The starting design is a 122-residue nanobody bound to a putative quinol monooxygenase from Mammaliicoccus sciuri. All structures here are computed, and every statement about binding comes from a prediction, with nothing measured.

Target sequence: MVEKDYVYCTAIIKSTNKVDYDQLIDIFKELEKNTSEEEGCISFQVIPMLKEKGTIALWEVWKDKEAFYKHHSFSHTIRIAEQKLTEVIVFESSVKLEI

Starting nanobody: QVQLQESGGGLVQAGGSLRLSCAASGNLSGVFGRGWYRQAPGKEREFVAGILLGGTTFYADSVKGRFTISRDNAKNTVYLQMNSLKPEDTAVYYCAVFLFRRGSPNPFHYYWGQGTQVTVSS

Computed backbone of the complex, before any changes:
């Protein structure tokens, strides 16, 4: 049995309240759809958490580090990131992501 | 702080070629890649080409086989060689630097050049 060397990332992000929570979820579900179509994306799941806390969980599986970094270079990712709709509360990865 | 200086845009006939350059300076700590994007009037900025720190290149489908991204690490410069240009390639072209800095509430940072106009006439 061959073990895969996937990169696993987990994040908890919190709304900055620039849009309401339901709208934020719709925006991130569109990101989920577009991200799932990327070569090298094994899984990208947007999981709404408690609405009153304004939080979302992201569960991510990437083929390798390059797939993870390419994701952050695509227009569908940058477009959302530049709106500053969320802040990262927790980010953990299964490998060291250092430059 | 990262500063980007683009050059090489201009007017060219369809079928022609242009080479764009983007020199980077400042604090490049945490850079994981460089890229080129473009924005035509009335459209959103779109990805064109990227190069990761390790040298892997990737392209939008609309430019594959015609455009080539490359770099000169000694000059902190990336290039976009654009061949077989078409009127639909007309846009302002922006270069970008992608940074990752763990431990920040916004760990991904994007710095943009001022843009250089590319106009392809028929």
């Amino acid at each position: 049995m061959v073990e895969k060397d996937y990169v696993y990332c987990t994040a908890i992000i919190k709304s900055t309240n620039k849009v309401d929570y339901d709208q934020l979820i719709d925006i991130f579900k569109e990101l989920e759809k577009n991200t799932s179509e990327e070569e090298g994306c094994i899984s990208f799941q947007v999981i709404p958490m408690l609405k009153e806390k304004g939080t979302i969980a992201l569960w991510e599986v990437w083929k390798d580090k390059e797939a993870f970094y390419k994701h952050h270079s695509f227009s569908h990712t940058i477009r959302i990131a530049e709106q500053k709709l969320t802040e990262v509360i927790v980010f953990e990865s299964s490998v060291k992501l250092e430059i | 702080q990262v500063q980007l200086q683009e050059s090489g845009g201009g007017l060219v006939q369809a079928g022609g070629s242009l080479r764009l350059s983007c020199a980077a300076s400042g604090n490049l700590s945490g850079v994981f890649g460089r890229g080129w994007y473009r924005q035509a009037p009335g459209k959103e900025r779109e990805f064109v080409a990227g190069i990761l720190l390790g040298g892997t290149t990737f392209y939008a489908d609309s430019v594959k086989g015609r455009f080539t991204i490359s770099r000169d690490n000694a000059k902190n410069t990336v290039y976009l060689q654009m061949n077989s240009l078409k009127p639909e390639d007309t846009a302002v072209y922006y270069c970008a630097v992608f940074l990752f800095r763990r431990g920040s509430p916004n760990p991904f940072h994007y710095y943009w050049g001022q843009g250089t106009q590319v106009t392809v006439s028929s």

Residues are numbered sequentially along each chain, without an antibody numbering scheme.

The nanobody sits across a mostly helical stretch of the target, from Glu66 to Glu82. Its Phe32 in CDR1 and its Leu52, Thr56 and Phe58 in CDR2 cover the first part. The framework takes the rest, with Tyr37 and Trp112 against the target's Ile78, and Glu44 and Arg45 forming salt bridges to the target's Arg79 and Glu82. CDR3 places Phe108 and Tyr110 against the target's His72 and reaches the strands bearing Glu87, Val88 and Phe91.

Each trial mutates the baseline, the best design so far.

## Trial 1: P105R

P105R probably leaves the nanobody binding much more tightly. In CDR3, Pro105 rests against the target's Glu87 and makes a backbone-to-backbone hydrogen bond with Val88. Arg105 keeps both and adds a salt bridge to Glu87. Elsewhere, the binder's Arg102 gains a salt bridge to the target's Glu98, and its Glu44 settles against the target's Arg79.

The new charge is a tempting explanation, but removing proline also frees the backbone, and this trial cannot separate the two effects. P105R joins the baseline.

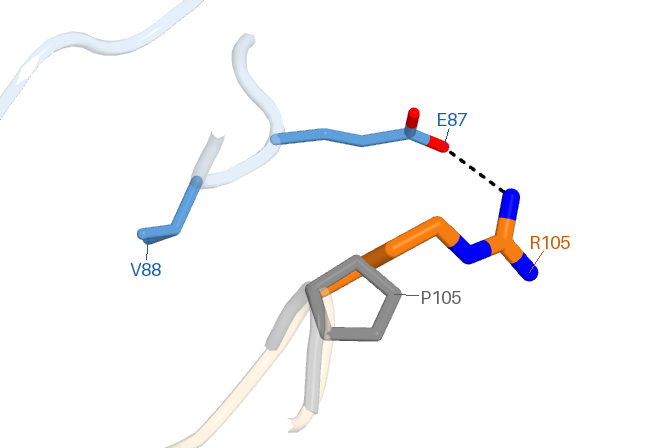
P105R beside the target's Glu87 and Val88, with the old side chain gray, the new one orange and target residues blue. These views use one predicted model apiece and draw its polar contacts as dashes; a bond that most other predictions lack is treated as absent in the text.

## Trial 2: L52K

With L52K, affinity is expected to fall sharply. Leu52 in CDR2 lies against the target's Glu66 and Lys70, and with lysine there the complex can no longer be modelled reliably. Although both neighbours are charged, their side chains also offer hydrocarbon surface. Leucine may suit that surface, whereas lysine brings a positive charge close to Lys70. Leu52 stays.

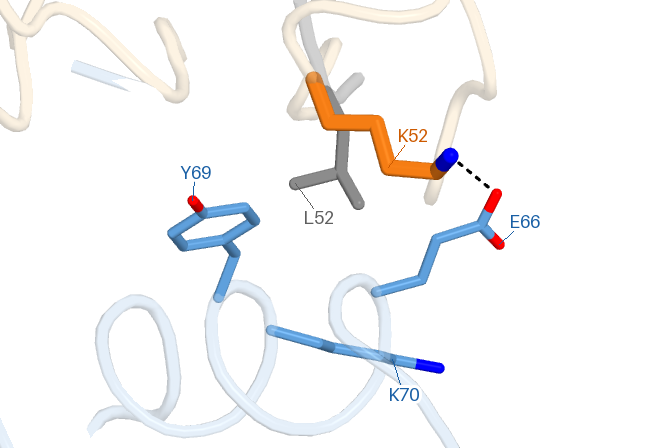
L52K with the target's Glu66, Tyr69 and Lys70.

## Trial 3: Y110W

The Y110W variant shows greatly reduced predicted binding. Tyr110 in CDR3 fits against the target's His72 and Ile78 and hydrogen bonds to the His72 backbone. Tryptophan keeps that bond and the Ile78 contact, but trades the packing against His72 for contact with Ala81. The larger ring apparently fits less well beside the histidine, so the baseline keeps tyrosine.

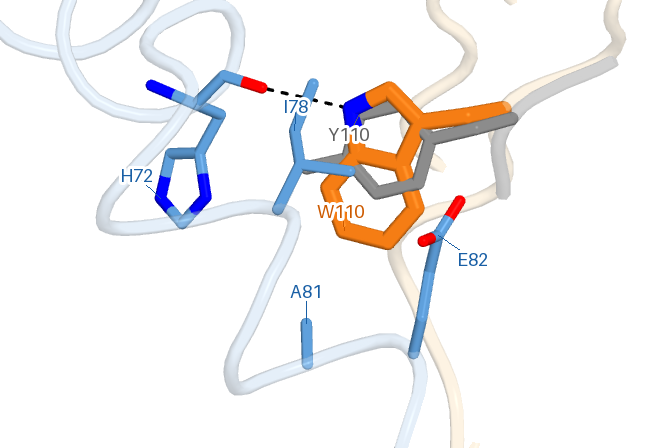
Y110W among the target's His72, Ile78, Ala81 and Glu82.

## Trial 4: R102K and Y110V

The bottom line on R102K with Y110V is much poorer predicted binding. In the baseline, the binder's Arg102 lies along the target's Phe91 and Glu98, with a salt bridge to Glu98 and a hydrogen bond to Ser93, while Tyr110 holds His72 and Ile78. The double mutant has no dependable bound structure.

Lysine keeps the charge, but valine loses both the ring and the hydroxyl, which makes Y110V the likelier cause. The pairing leaves that unproven, and neither mutation is kept.

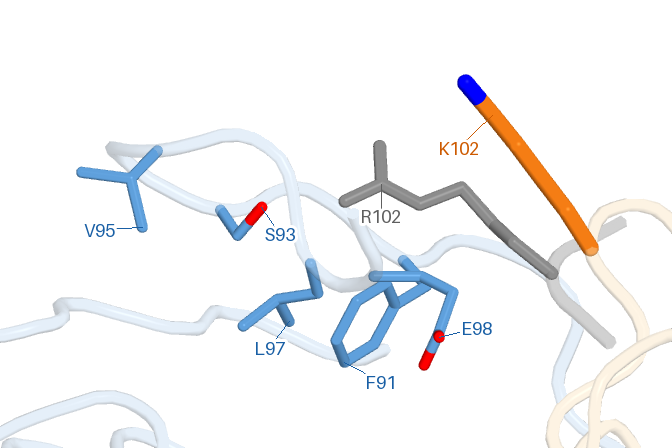
R102K near the target's Phe91, Ser93 and Glu98.

## Trial 5: F32T

For mutant F32T, computed binding is strongly diminished. Phe32 in CDR1 touches the target's Tyr69, His72 and Ile99. Threonine still meets Tyr69 and Ile99 but falls short of His72, and the binder's Phe100 loses its contact with Tyr69. A full ring seems necessary to fill this space, and perhaps to support CDR3. Phe32 stays.

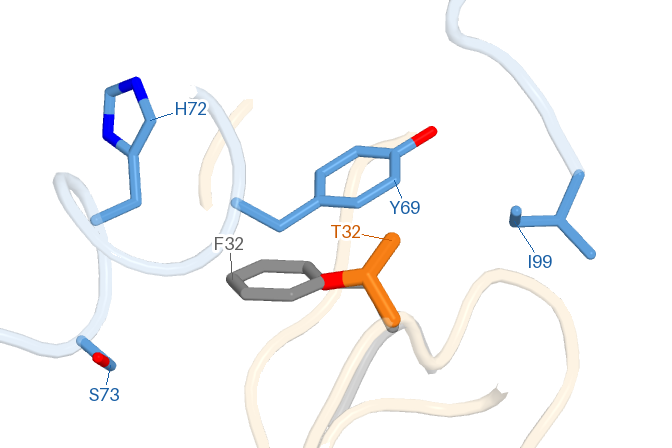
F32T with the target's Tyr69, His72, Ser73 and Ile99.

## Trial 6: F108S

Modelled against the target, variant F108S gives a large loss in affinity. Phe108 in CDR3 nestles against the target's Phe68 and His72, whereas the serine variant yields no trustworthy placement. A small polar side chain would presumably leave those aromatic rings uncovered. The baseline is unchanged.

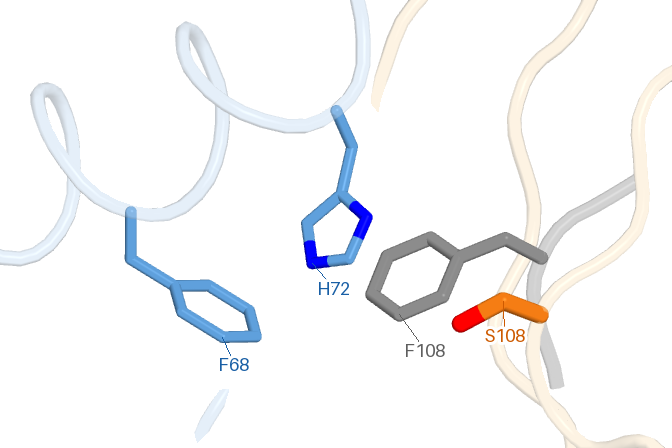
F108S beside the target's Phe68 and His72.

## Trial 7: F108W

F108W probably leaves the nanobody binding about as tightly as before. Tryptophan meets the target's Phe68 and His72 just as phenylalanine does, although the binder's Phe100 slips away from the target's Tyr69 and Leu97. The site appears to accept a larger aromatic without rewarding it, and Phe108 is retained.

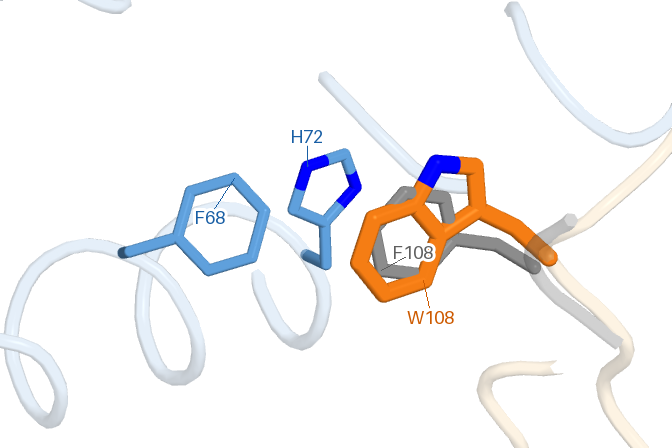
F108W against the target's Phe68 and His72.

## Trial 8: F58S and F108T

With F58S and F108T together, affinity is expected to drop steeply. Phe58 in CDR2 covers the target's Lys70, Ser73 and Phe74, and Phe108 covers its Phe68 and His72. With both rings replaced by small hydroxyl-bearing side chains, the binding mode becomes uncertain. Given trial 6, the change at 108 could be enough by itself, so this says little about position 58. Both mutations are dropped.

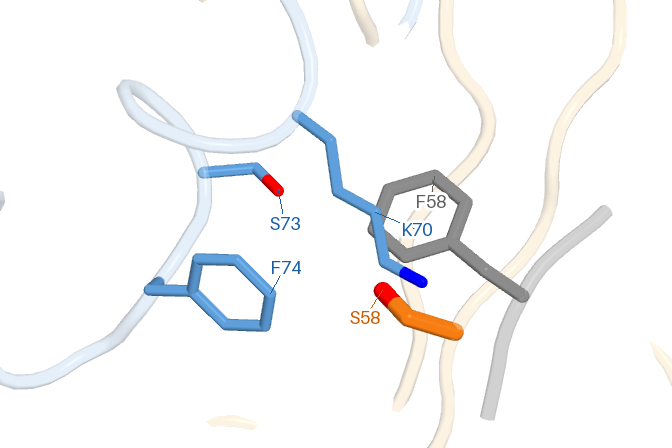
F58S with the target's Lys70, Ser73 and Phe74.

## Trial 9: F108Q

The F108Q variant shows much weaker predicted binding. Glutamine still touches the target's His72 and even hydrogen bonds to it, but loses Phe68. The binder's Phe100 shifts from the target's Leu97 to its Phe68, His72 and Ile99. Farther away, the binder's Glu44 and Phe47 lose their packing against Arg79 and Phe74, respectively.

The new hydrogen bond seems a poor exchange for an aromatic ring, and the disturbance spreads across the interface. Phe108 stays.

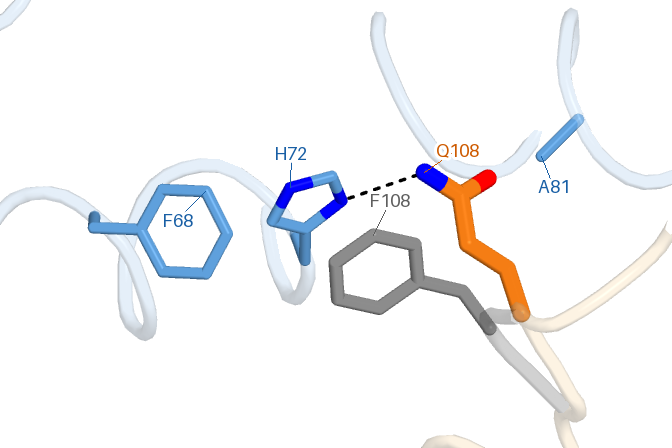
F108Q near the target's Phe68, His72 and Ala81.

## Trial 10: R105M and Y110F

For R105M with Y110F, the prediction comes down to far poorer binding. Methionine removes the charge that pairs with the target's Glu87, and phenylalanine removes the hydroxyl available to bond with the backbone of its His72. Both substitutions preserve much of the original bulk, yet no reliable complex emerges. Either or both could be responsible, and the baseline keeps Arg105 and Tyr110.

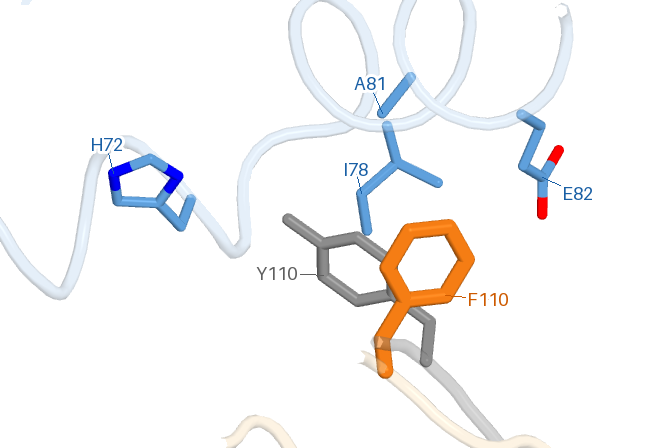
Y110F among the target's His72, Ile78, Ala81 and Glu82.

## Trial 11: F98W

For mutant F98W, computed binding is enhanced. The binder's Phe98 in CDR3 rests against the target's Ser73, and tryptophan does the same. The broader ring may cover this spot more fully, but the contacts themselves do not explain the gain. F98W joins P105R in the baseline.

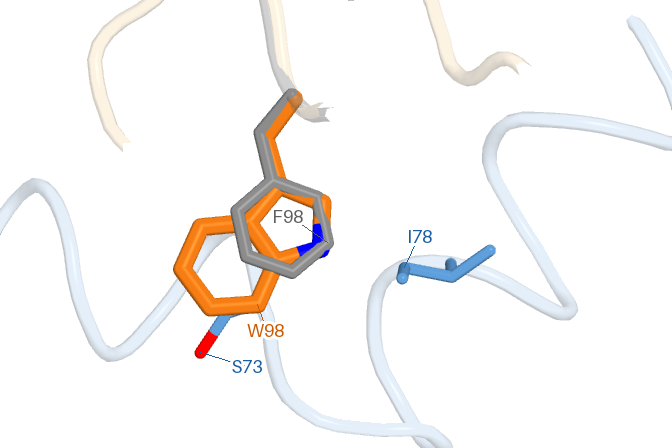
F98W beside the target's Ser73 and Ile78.

## Trial 12: R102E

Modelled against the target, variant R102E gives essentially no change in affinity. In the current baseline, the binder's Arg102 touches the target's Phe91 and Glu98, hydrogen bonds to Ser93 and forms its salt bridge with Glu92. Glutamate keeps only the Phe91 contact.

Since even charge reversal is tolerated, these polar contacts probably contribute little overall, perhaps because water competes for them. This also strengthens the suspicion of Y110V in trial 4. With nothing gained, Arg102 stays.

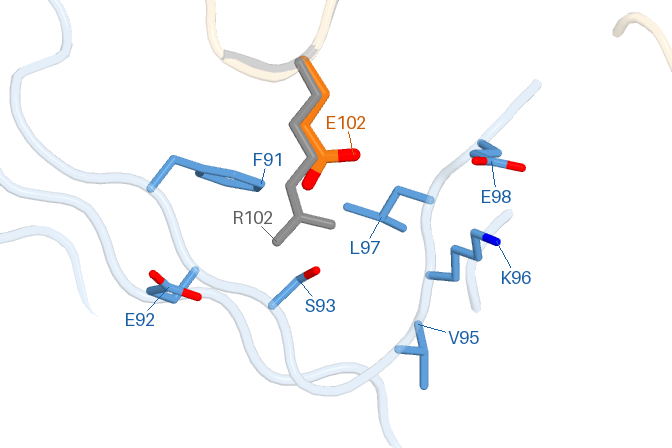
R102E near the target's Phe91, Glu92, Ser93 and Glu98.

## Trial 13: S104L

S104L probably leaves the nanobody holding the target about equally well. Ser104 in CDR3 only grazes the target's Val88, and leucine makes no more of the contact. Extra hydrophobic bulk seems to offer little where there is almost nothing to bury it against. The mutation is not kept.

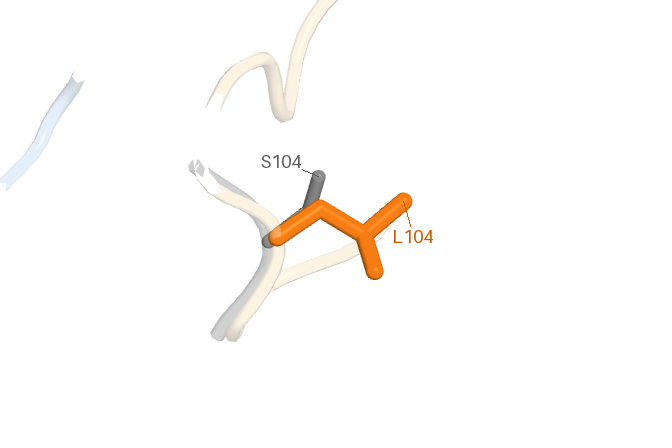
S104L, with no target residue close enough to be drawn.

## Trial 14: F58Y and N106Y

With F58Y and N106Y together, affinity will probably increase. In CDR2, Tyr58 preserves the ring's contacts with the target's Lys70 and Phe74, and now meets Ser73 through a hydrogen bond. In CDR3, Asn106 only brushes the target's Lys84, Thr86 and Glu87, whereas Tyr106 lies against Lys84 and Glu87 and hydrogen bonds to Glu87.

Tyrosine plausibly suits both sites because it combines a broad surface with a polar tip. Neither mutation is tested alone, so the gain belongs to the pair, and both enter the baseline.

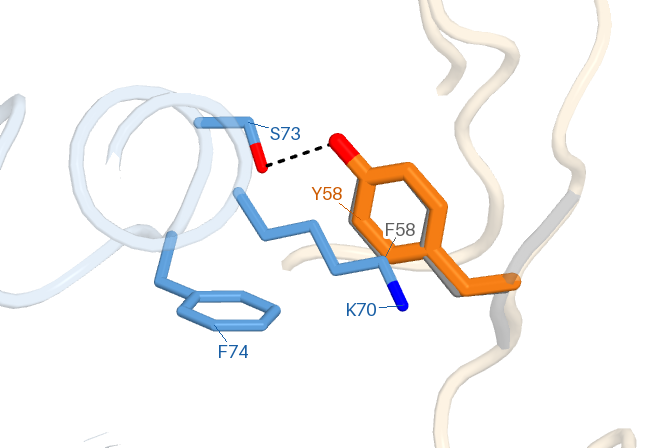
F58Y with the target's Lys70, Ser73 and Phe74.

## Trial 15: R105E

The R105E variant shows roughly unchanged predicted binding. Glutamate gives up the salt bridge and puts a like charge near the target's Glu87, while keeping the packing against that residue and the backbone hydrogen bond to Val88.

This suggests that the gain in trial 1 owes more to replacing proline than to adding a positive charge, although the surroundings now include Tyr106. It also makes the missing hydroxyl a stronger suspect in trial 10. Arg105 remains.

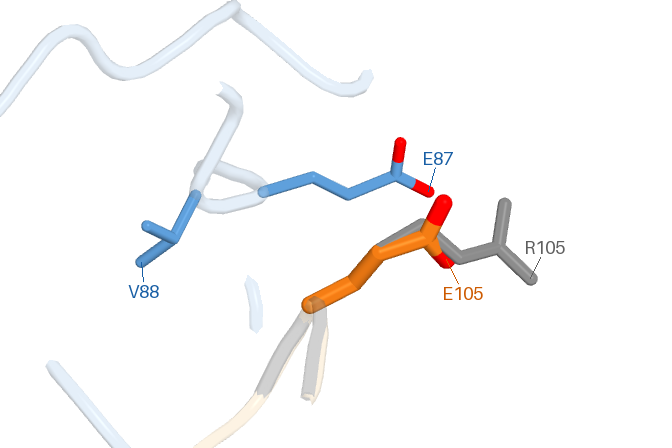
R105E beside the target's Glu87 and Val88.

## Trial 16: F32Y

The upshot of F32Y is that predicted binding is largely unaffected. Tyrosine keeps the contacts with the target's Tyr69 and Ile99, and exchanges packing against His72 for a hydrogen bond to its backbone. Taken with the threonine result, this points to the ring as the important feature and the hydroxyl as optional. The baseline keeps Phe32.

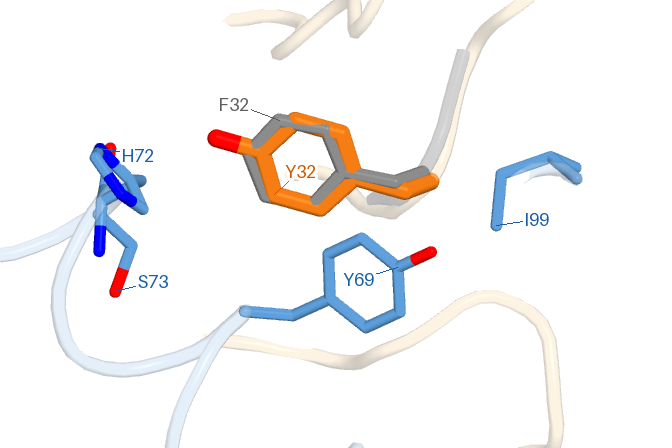
F32Y with the target's Tyr69, His72, Ser73 and Ile99.

## Trial 17: F108V

For mutant F108V, computed binding is diminished. Valine touches the target's His72 but no longer reaches Phe68. The loss is milder than with serine or glutamine, though those are tested on an earlier baseline. Hydrophobic character may help, but only the aromatic side chains are seen to span both target rings. Phe108 stays.

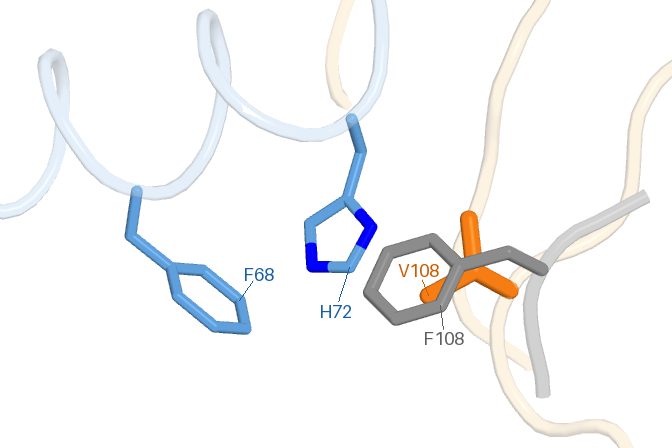
F108V beside the target's Phe68 and His72.

## The final design

The best design is the baseline from trial 14, carrying F58Y, F98W, P105R and N106Y. It is predicted to bind far better than the starting nanobody, and its interface is modelled with confidence.

Final nanobody: QVQLQESGGGLVQAGGSLRLSCAASGNLSGVFGRGWYRQAPGKEREFVAGILLGGTTYYADSVKGRFTISRDNAKNTVYLQMNSLKPEDTAVYYCAVWLFRRGSRYPFHYYWGQGTQVTVSS

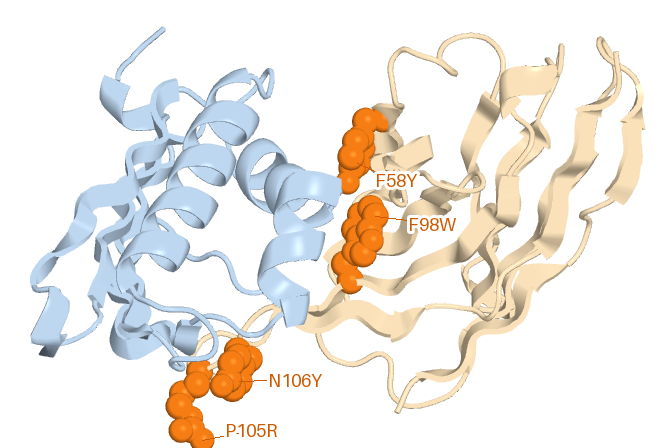
The whole final complex, with the target pale blue, the binder pale orange and the side chains that differ from the start as orange spheres.

## What this target wants

The predictions favor aromatic side chains around the target's His72. The binder does best with phenylalanine or tyrosine at 32, phenylalanine or tryptophan at 108 to reach Phe68, and tyrosine at 110 to meet Ile78 and the His72 backbone. Nearby, they favor leucine over lysine at 52, tryptophan at 98 against the target's Ser73, and tyrosine at 58 together with tyrosine at 106.

Along the target's strands, the binder's charge appears to matter less. Positions 102 and 105 each accept arginine or glutamate, and 105 seems better without proline while retaining its backbone bond to Val88. Position 104 is indifferent to serine or leucine. The framework contacts persist in the final design but are never mutated, so their worth is untested.

The changes to avoid, by these predictions, are non-aromatic replacements at 32 and 108, tryptophan at 110 and lysine at 52. Removing the hydroxyl at 110 also looks risky, though that evidence comes only from double mutants.